Engineer: The site on our target, a PTS sugar transporter subunit IIA from Alcaligenaceae, mixes greasy helical surface with lysines and exposed backbone. How does a small binder cover the nonpolar parts while giving the polar groups partners to replace water?

The target sequence is: MVRVVLVMHQPLGSAFAHCAGHVLGCEPDIVLMDITPADSPEDKVIQLQAILAEAPATLVLTDIFGATPFNIARKAVEATQAQGARAELVTGTNLCMIIKALTGPRDNLQELVELVRASGAKGIVSACCTT

The starting minibinder is: GSERLSLDELRERFEELLAKIGNPEFSERALKQFEEFLRGLENGEVSQAERQDTYDRYRLIFIDQPEAFFALMRQLERQFGFKSSQ

Folding the sequences together gives this model.
Amino acid sequence: MVRVVLVMHQPLGSAFAHCAGHVLGCEPDIVLMDITPADSPEDKVIQLQAILAEAPATLVLTDIFGATPFNIARKAVEATQAQGARAELVTGTNLCMIIKALTGPRDNLQELVELVRASGAKGIVSACCTT
Amino acid sequence: GSERLSLDELRERFEELLAKIGNPEFSERALKQFEEFLRGLENGEVSQAERQDTYDRYRLIFIDQPEAFFALMRQLERQFGFKSSQ
């Protein structure tokens, strides 16, 4: 089934996993790679590639487009795809996206990607709270 | 007006929400948790804080189904004496 991996600035991935566990009432099926300035990006790319190779399909979620965690994830995903394995990357992760990734259909990576994006968008509202 | 629903009928409403998510393994676990929650509500064993927490958790799980989610929550509030979902 689709594996879910979070690649984010420390401590965001760990914090999301903690919240997801509470929401779902069980340990979330998530692989975490929190990134710090002390990390070697090249070593993290290699580590992430190994993680992606262990699953038939992986959805990687990052916090923000264009930052170091994203660049690590992008390189690992591209290398994995070049080897014929299935991996996708989505950025701008919020809690709605995490919950959908864990609760949605785990047998179709492309469908899961679209559902995750849609659920994330539904969690973002410019709203007046009362009348 | 408001019709009181059996625990089986409430479970069926929750199952309809789960069916649209399309994840049988998650749905099986979530349904068991919901049944425990319903029994706790019936027995007066669920505090207001626990009720609010459950509401917030389900709001996230069912973000894509707001109408059915809010209808189920309002039914639970009416039937089990919730004052508000604040």

Analyst: We can take that edit by edit. Every structure and binding effect here is inferred by computation, and none is observed.

Engineer: The first trial is I63V. The binder's Ile63, in the loop after helix 3, rests against target Cys96, Ser119 and Lys122.

Analyst: The modelled interaction is essentially unchanged, and the parent sequence stays. Valine reaches the same residues, so isoleucine's extra carbon seems dispensable. Binder Gln33 loses its hydrogen bond to the target's Leu24 backbone, at no evident cost.

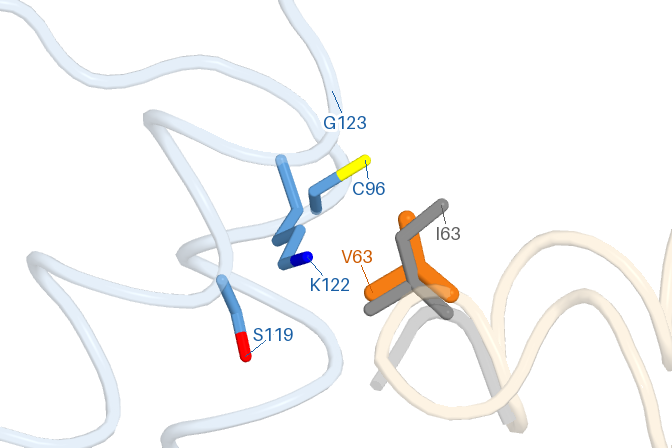
I63V beside target Cys96, Ser119, Lys122 and Gly123, with the old side chain gray, the new one orange and target residues blue. Dashes in these pictures mark polar contacts in a single prediction; a bond that most other predictions lack is treated as absent in the text.

Engineer: What about D53N? Asp53, in binder helix 3, hydrogen-bonds to target His22.

Analyst: That edit is predicted to diminish binding. Asparagine keeps the hydrogen bond, but binder Arg57 stops packing against His22. A carboxylate may be the better partner for the histidine, or may help position the arginine.

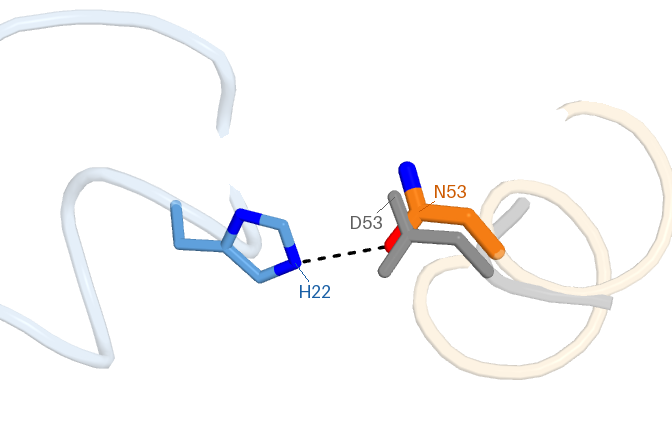
D53N beside target His22.

Engineer: Take N23H. The binder's loop residue Asn23 lies against target Thr103 and hydrogen-bonds to the backbone of Thr103 and Gly104.

Analyst: The modelled interaction gets weaker. Histidine still touches Thr103 but loses those hydrogen bonds, and Gln33 again releases target Leu24. The ring probably cannot place its polar atoms where the compact amide does.

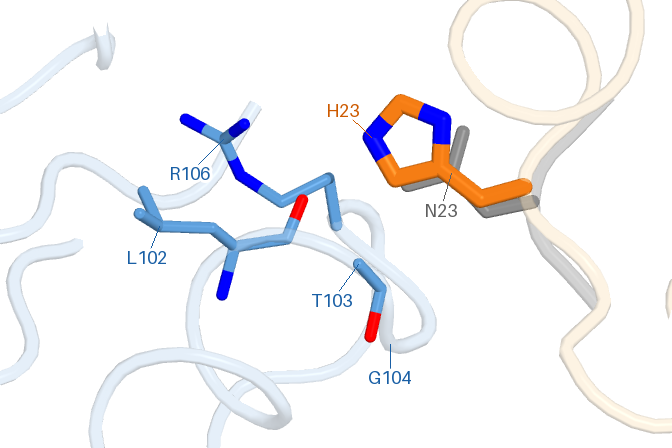
N23H near target Leu102, Thr103, Gly104 and Arg106.

Engineer: R57K+L60F alters binder helix 3. Arg57 packs against target His22 and Val23 and hydrogen-bonds to their backbone, while Leu60 touches target Val23 and Leu95.

Analyst: The pair is predicted to destabilize the complex. Lysine keeps the packing without the hydrogen bonds, and phenylalanine additionally reaches target Cys96 and Ile99. Wider nonpolar contact may not repay the loss of arginine's branched hydrogen-bond donor, though neither edit is isolated.

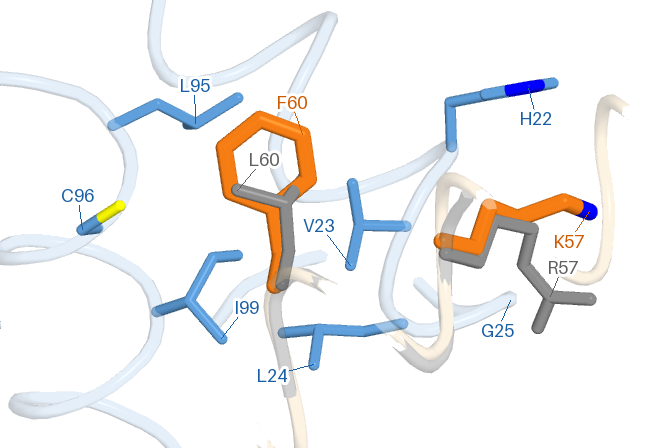
L60F and R57K near target His22, Val23, Leu95, Cys96 and Ile99.

Engineer: How does D53T+I63V+D64Y fare? Asp53 pairs with target His22, and Ile63 contacts the patch around target Cys96. Its loop neighbor Asp64 forms salt bridges with target Lys100 and Lys122 and a hydrogen bond with Ser119.

Analyst: The modelled interaction gets much weaker, and no reliable bound arrangement emerges. Since I63V alone is tolerated, suspicion falls on removing the two carboxylates, one of which complements the lysines.

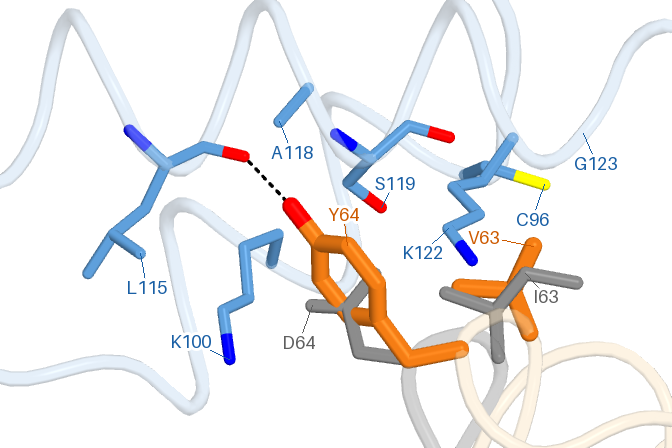
D64Y and I63V near target Cys96, Lys100, Ser119 and Lys122.

Engineer: Consider I21S+N23K+R57A. Ile21, in binder helix 1, leans on target Thr103, while Asn23 and Arg57 hold target backbone on either side of the site.

Analyst: These edits are predicted to diminish binding sharply. Serine only grazes the target. Lysine makes a main-chain hydrogen bond with Thr103 but brings positive charge near target Arg106. Alanine retains only contact with target Val23, and Gln33 releases Leu24. Repulsion and lost hydrogen bonds could both contribute.

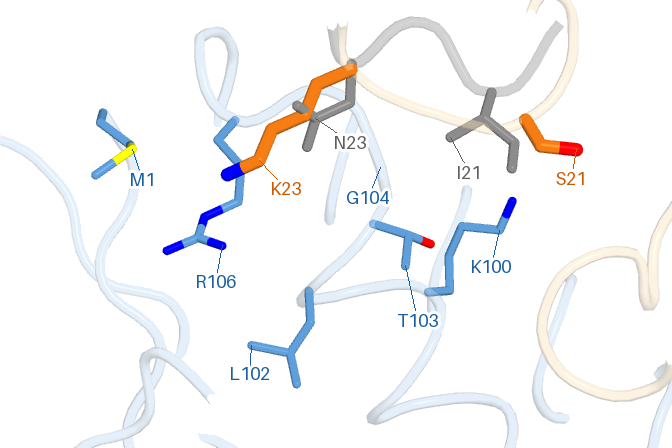
N23K and I21S near target Lys100, Thr103, Gly104 and Arg106.

Engineer: And D53Y+I61D? Asp53 is the partner of target His22, and Ile61, also in helix 3, covers target Val23 and Leu24.

Analyst: The combination is predicted to destabilize the complex severely, leaving the binder's placement uncertain. Burying a carboxylate against nonpolar side chains would strip its water without compensation. That is a plausible cause, but tyrosine also replaces the charge facing His22.

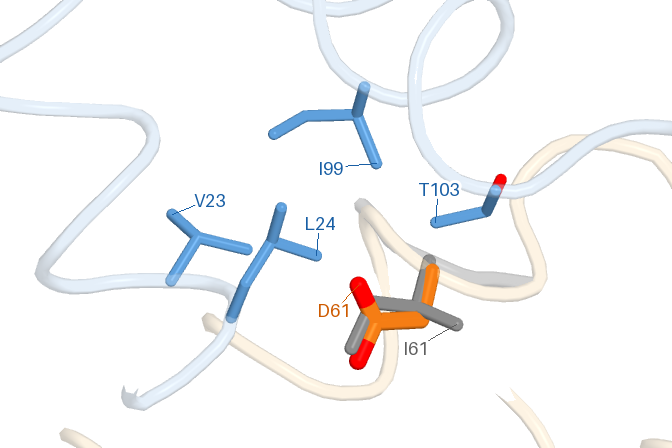
I61D overlaid on the parent's pose, near target Val23, Leu24, Ile99 and Thr103.

Engineer: Next is N23Q+Q33L+R57Q. All three original residues hydrogen-bond to target backbone: Asn23 at Thr103 and Gly104, Gln33 from helix 2 at Leu24 and Gly25, and Arg57 at His22 and Val23.

Analyst: Here the modelled interaction gets far weaker. The new glutamines merely pack, position 23 on target Thr103 and position 57 on target Val23, while leucine finds no lasting contact. Asp53 gains packing against His22, but leaving so much backbone without its partners likely outweighs that.

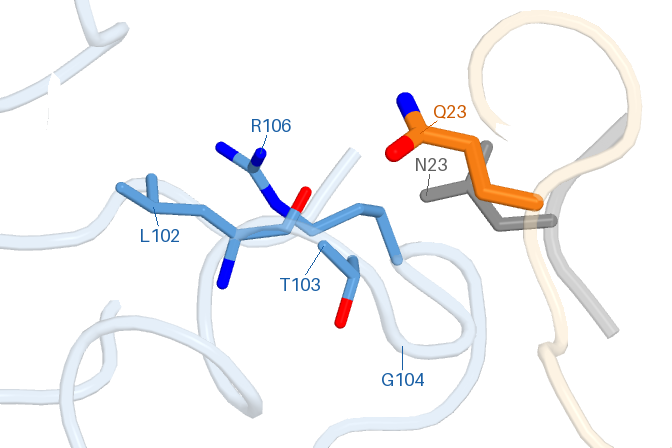
N23Q near target Leu102, Thr103, Gly104 and Arg106.

Engineer: What of R29M+Q33M+L60H? Arg29, in binder helix 2, touches target Cys26, Gln33 bonds to the nearby backbone, and Leu60 sits on target Val23 and Leu95.

Analyst: This set is predicted to diminish binding. Met29 and His60 preserve their predecessors' contacts, whereas Met33 only brushes target Leu24 and Gly25. The missing amide may matter, as may a polar ring on a greasy patch.

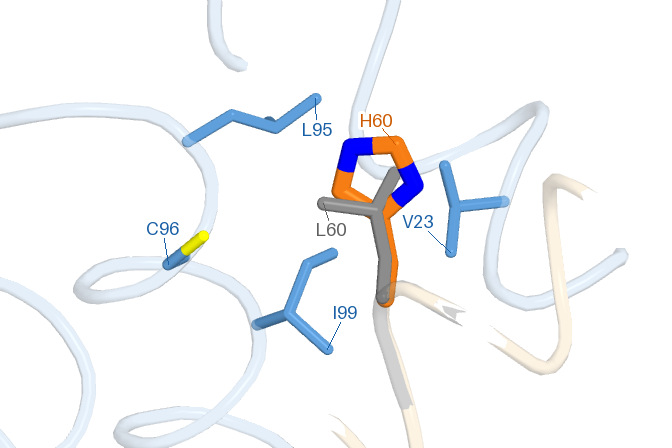
L60H near target Val23, Leu95, Cys96 and Ile99.

Engineer: Then R51F, in binder helix 3. Arg51 has no persistent contact with the target.

Analyst: It is predicted to stabilize the complex, and the variant becomes the parent sequence. Phenylalanine makes no persistent contact either, but Leu60 now also reaches target Cys96. The effect is presumably indirect, perhaps through how the helix sits within the binder.

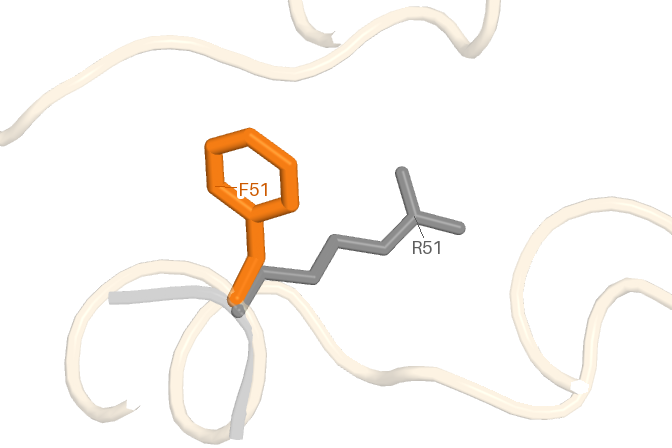
R51F, with no target residue close enough to draw.

Engineer: S27A+E28K+F70R changes two positions in binder helix 2 and one in helix 4. None of the three is in steady contact with the target.

Analyst: The modelled interaction gets stronger, so all three join the parent sequence. The new side chains also stay off the target, but the binder's first loop rearranges its bonds. Gly22 and Asn23 gain main-chain hydrogen bonds with target Thr103, and Asn23 trades its earlier bonds for one to the Leu102 backbone. Asp64 loses its bond to target Ser119. A better-seated loop is a possible reason, though no single edit can be credited.

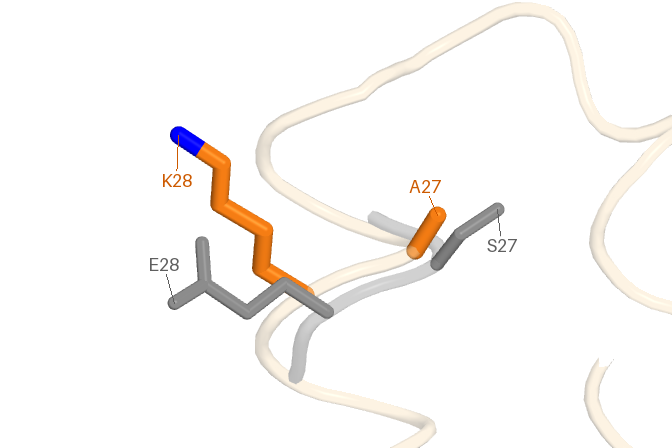
S27A and E28K, with no target residue close enough to draw.

Engineer: How about R29E+D53E+D64N? Arg29 touches target Cys26, Asp53 bonds to His22, and Asp64 pairs with Lys100 and Lys122.

Analyst: Together they are predicted to destabilize the complex greatly. Glu29 scarcely reaches Cys26, while Glu53 still bonds to His22 and packs against it. Asn64 hydrogen-bonds to target Ser119 and Lys122, but the salt bridges vanish, and the first loop largely reverts to its earlier bonding. A neutral amide is probably a poor substitute between two lysines, although the other edits may share the blame.

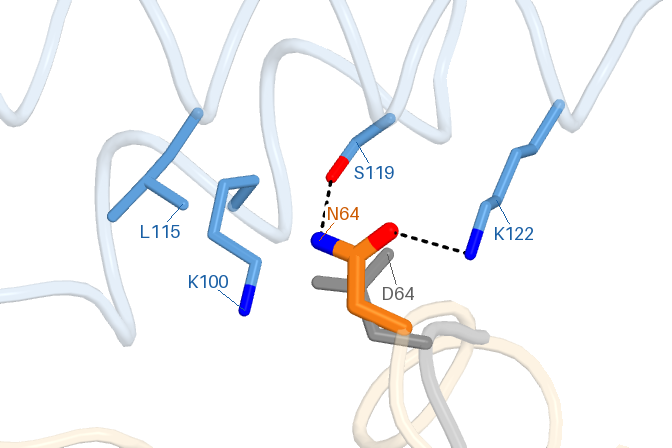
D64N near target Lys100, Leu115, Ser119 and Lys122.

Engineer: Take F26L+L60K+I63F. Phe26, in binder helix 2, spans target Leu24 and Thr103. Leu60 covers target Val23, Leu95 and Cys96, and Ile63 meets Cys96 and Lys122.

Analyst: The modelled interaction gets drastically weaker, with no trustworthy pose from which to read contacts. Lysine would push charge into a nonpolar patch, while the other edits shrink one packing residue and enlarge another. Any of these could spoil the fit.

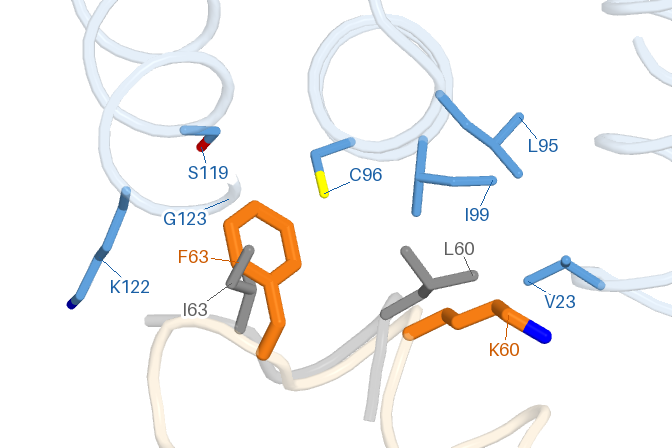
I63F and L60K near target Val23, Leu95, Cys96, Ile99 and Lys122.

Engineer: What happens with N23D+Q33L? Asn23 now bonds to the target's Leu102 backbone and, through its own main chain, to Thr103 and Gly104. Gln33 bonds to the backbone of target Leu24 and Gly25.

Analyst: The edits are predicted to diminish binding. Aspartate keeps the main-chain bonds and touches target Thr103 and Arg106, but loses Leu102. Leucine hardly meets the target, and Arg29 leaves Cys26. Neither new side chain can donate a hydrogen bond to a backbone carbonyl, which may explain the result.

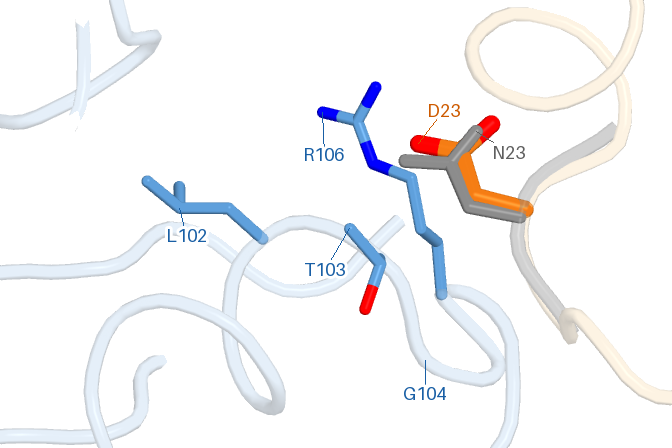
N23D near target Leu102, Thr103, Gly104 and Arg106.

Engineer: And I61L? In this parent sequence, Ile61 packs against target Val23.

Analyst: This swap is predicted to destabilize the complex. Leucine still touches Val23, yet the binder's first loop gives up its newer bonds to target Leu102 and Thr103 and resumes its earlier pattern. Isoleucine's branching may seat the binder better, though the local contacts do not show why.

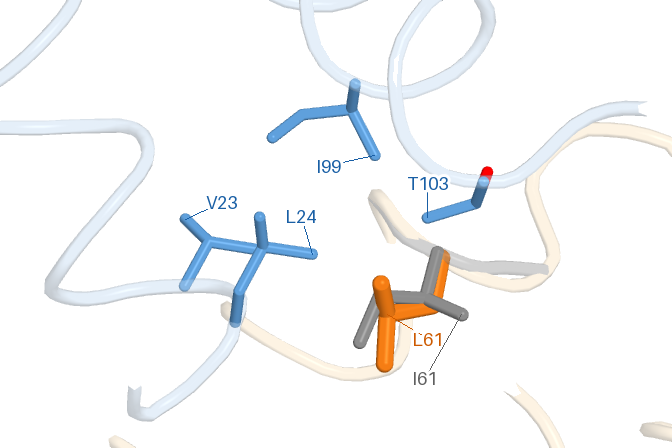
I61L near target Val23, Leu24, Ile99 and Thr103.

Engineer: Consider G22V. The binder's Gly22, in that first loop, makes a main-chain hydrogen bond with target Thr103.

Analyst: That edit is predicted to diminish binding steeply. Valine touches target Pro105, but the hydrogen bond goes, along with Ile21's packing on Thr103 and Gln33's bond to Leu24. The turn probably needs glycine's small size or its freedom to adopt backbone angles that valine resists.

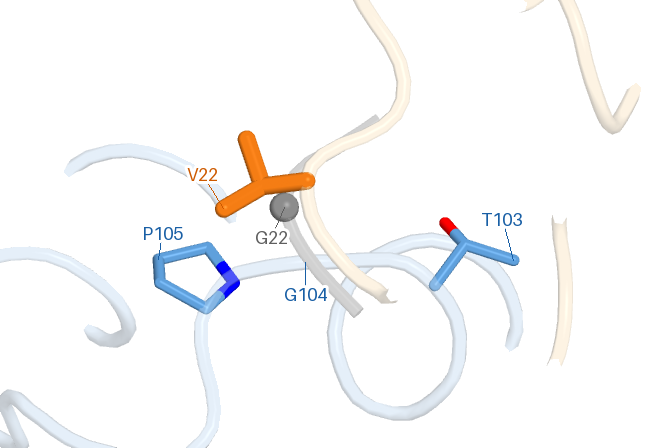
G22V near target Thr103, Gly104 and Pro105.

Engineer: What about I21L+Q79N? Ile21 leans on target Thr103, and Gln79, in binder helix 4, has no regular target contact.

Analyst: They are predicted to boost binding, and both are carried forward. Leucine only skims target Lys100, Thr103, Gly104 and Pro105, and Asn79 stays off the target. Asn23 gains a bond to the Gly104 backbone, while the loop's main-chain bonds to Thr103 disappear. These contacts do not clearly explain the gain or say which edit supplies it.

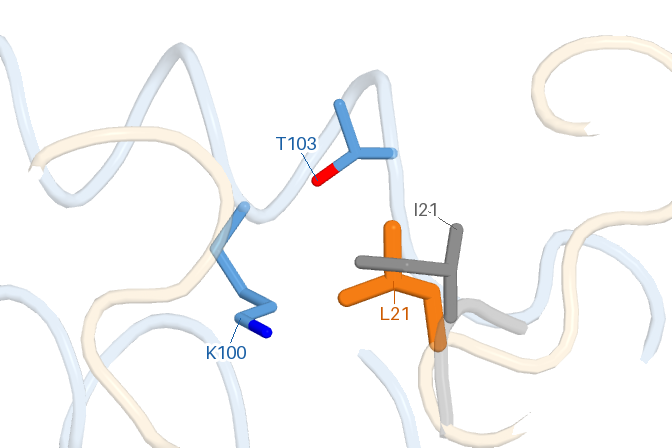
I21L near target Lys100 and Thr103.

Engineer: Which design comes out best overall?

Analyst: That last variant, carrying I21L+S27A+E28K+R51F+F70R+Q79N. Its modelled interaction is far stronger than the starting design's, and its interface is predicted with confidence.

Its sequence is: GSERLSLDELRERFEELLAKLGNPEFAKRALKQFEEFLRGLENGEVSQAEFQDTYDRYRLIFIDQPEAFRALMRQLERNFGFKSSQ

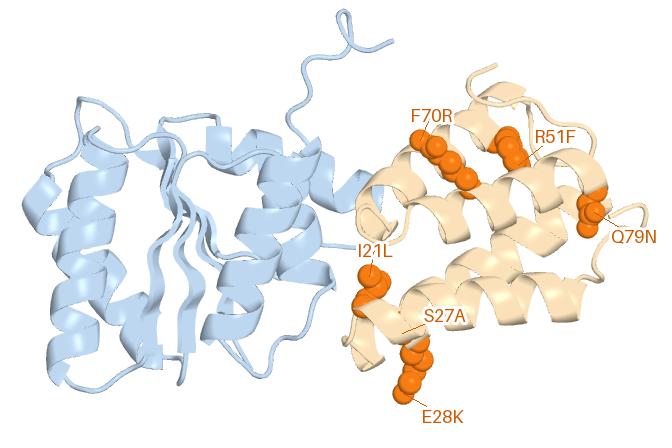
The final complex, with the target pale blue, the binder pale orange and side chains that differ from the start as orange spheres.

Engineer: So what does this target want from a binder?

Analyst: The predictions favor a nonpolar center flanked by well-matched polar groups. Binder Phe26, Leu60 and Ile61 cover target Val23, Leu24, Cys96 and Thr103, with isoleucine preferred over leucine at 61. Position 63 accepts isoleucine or valine. Around them, Asn23, Gln33 and Arg57 hydrogen-bond to target backbone, Asp53 meets target His22, and Asp64 pairs with target Lys100 and Lys122. The first loop favors glycine at 22.

Single edits support the choices at 22, 23, 53, 61 and 63, while the rest depend on combined edits and modelled contacts. The predictions disfavor charge in the greasy center, loss of either aspartate, bulk at 22, and replacing side chains that bond to backbone with ones that only pack. The predicted gains come from positions at the rim or away from the interface, with the central contact residues left intact.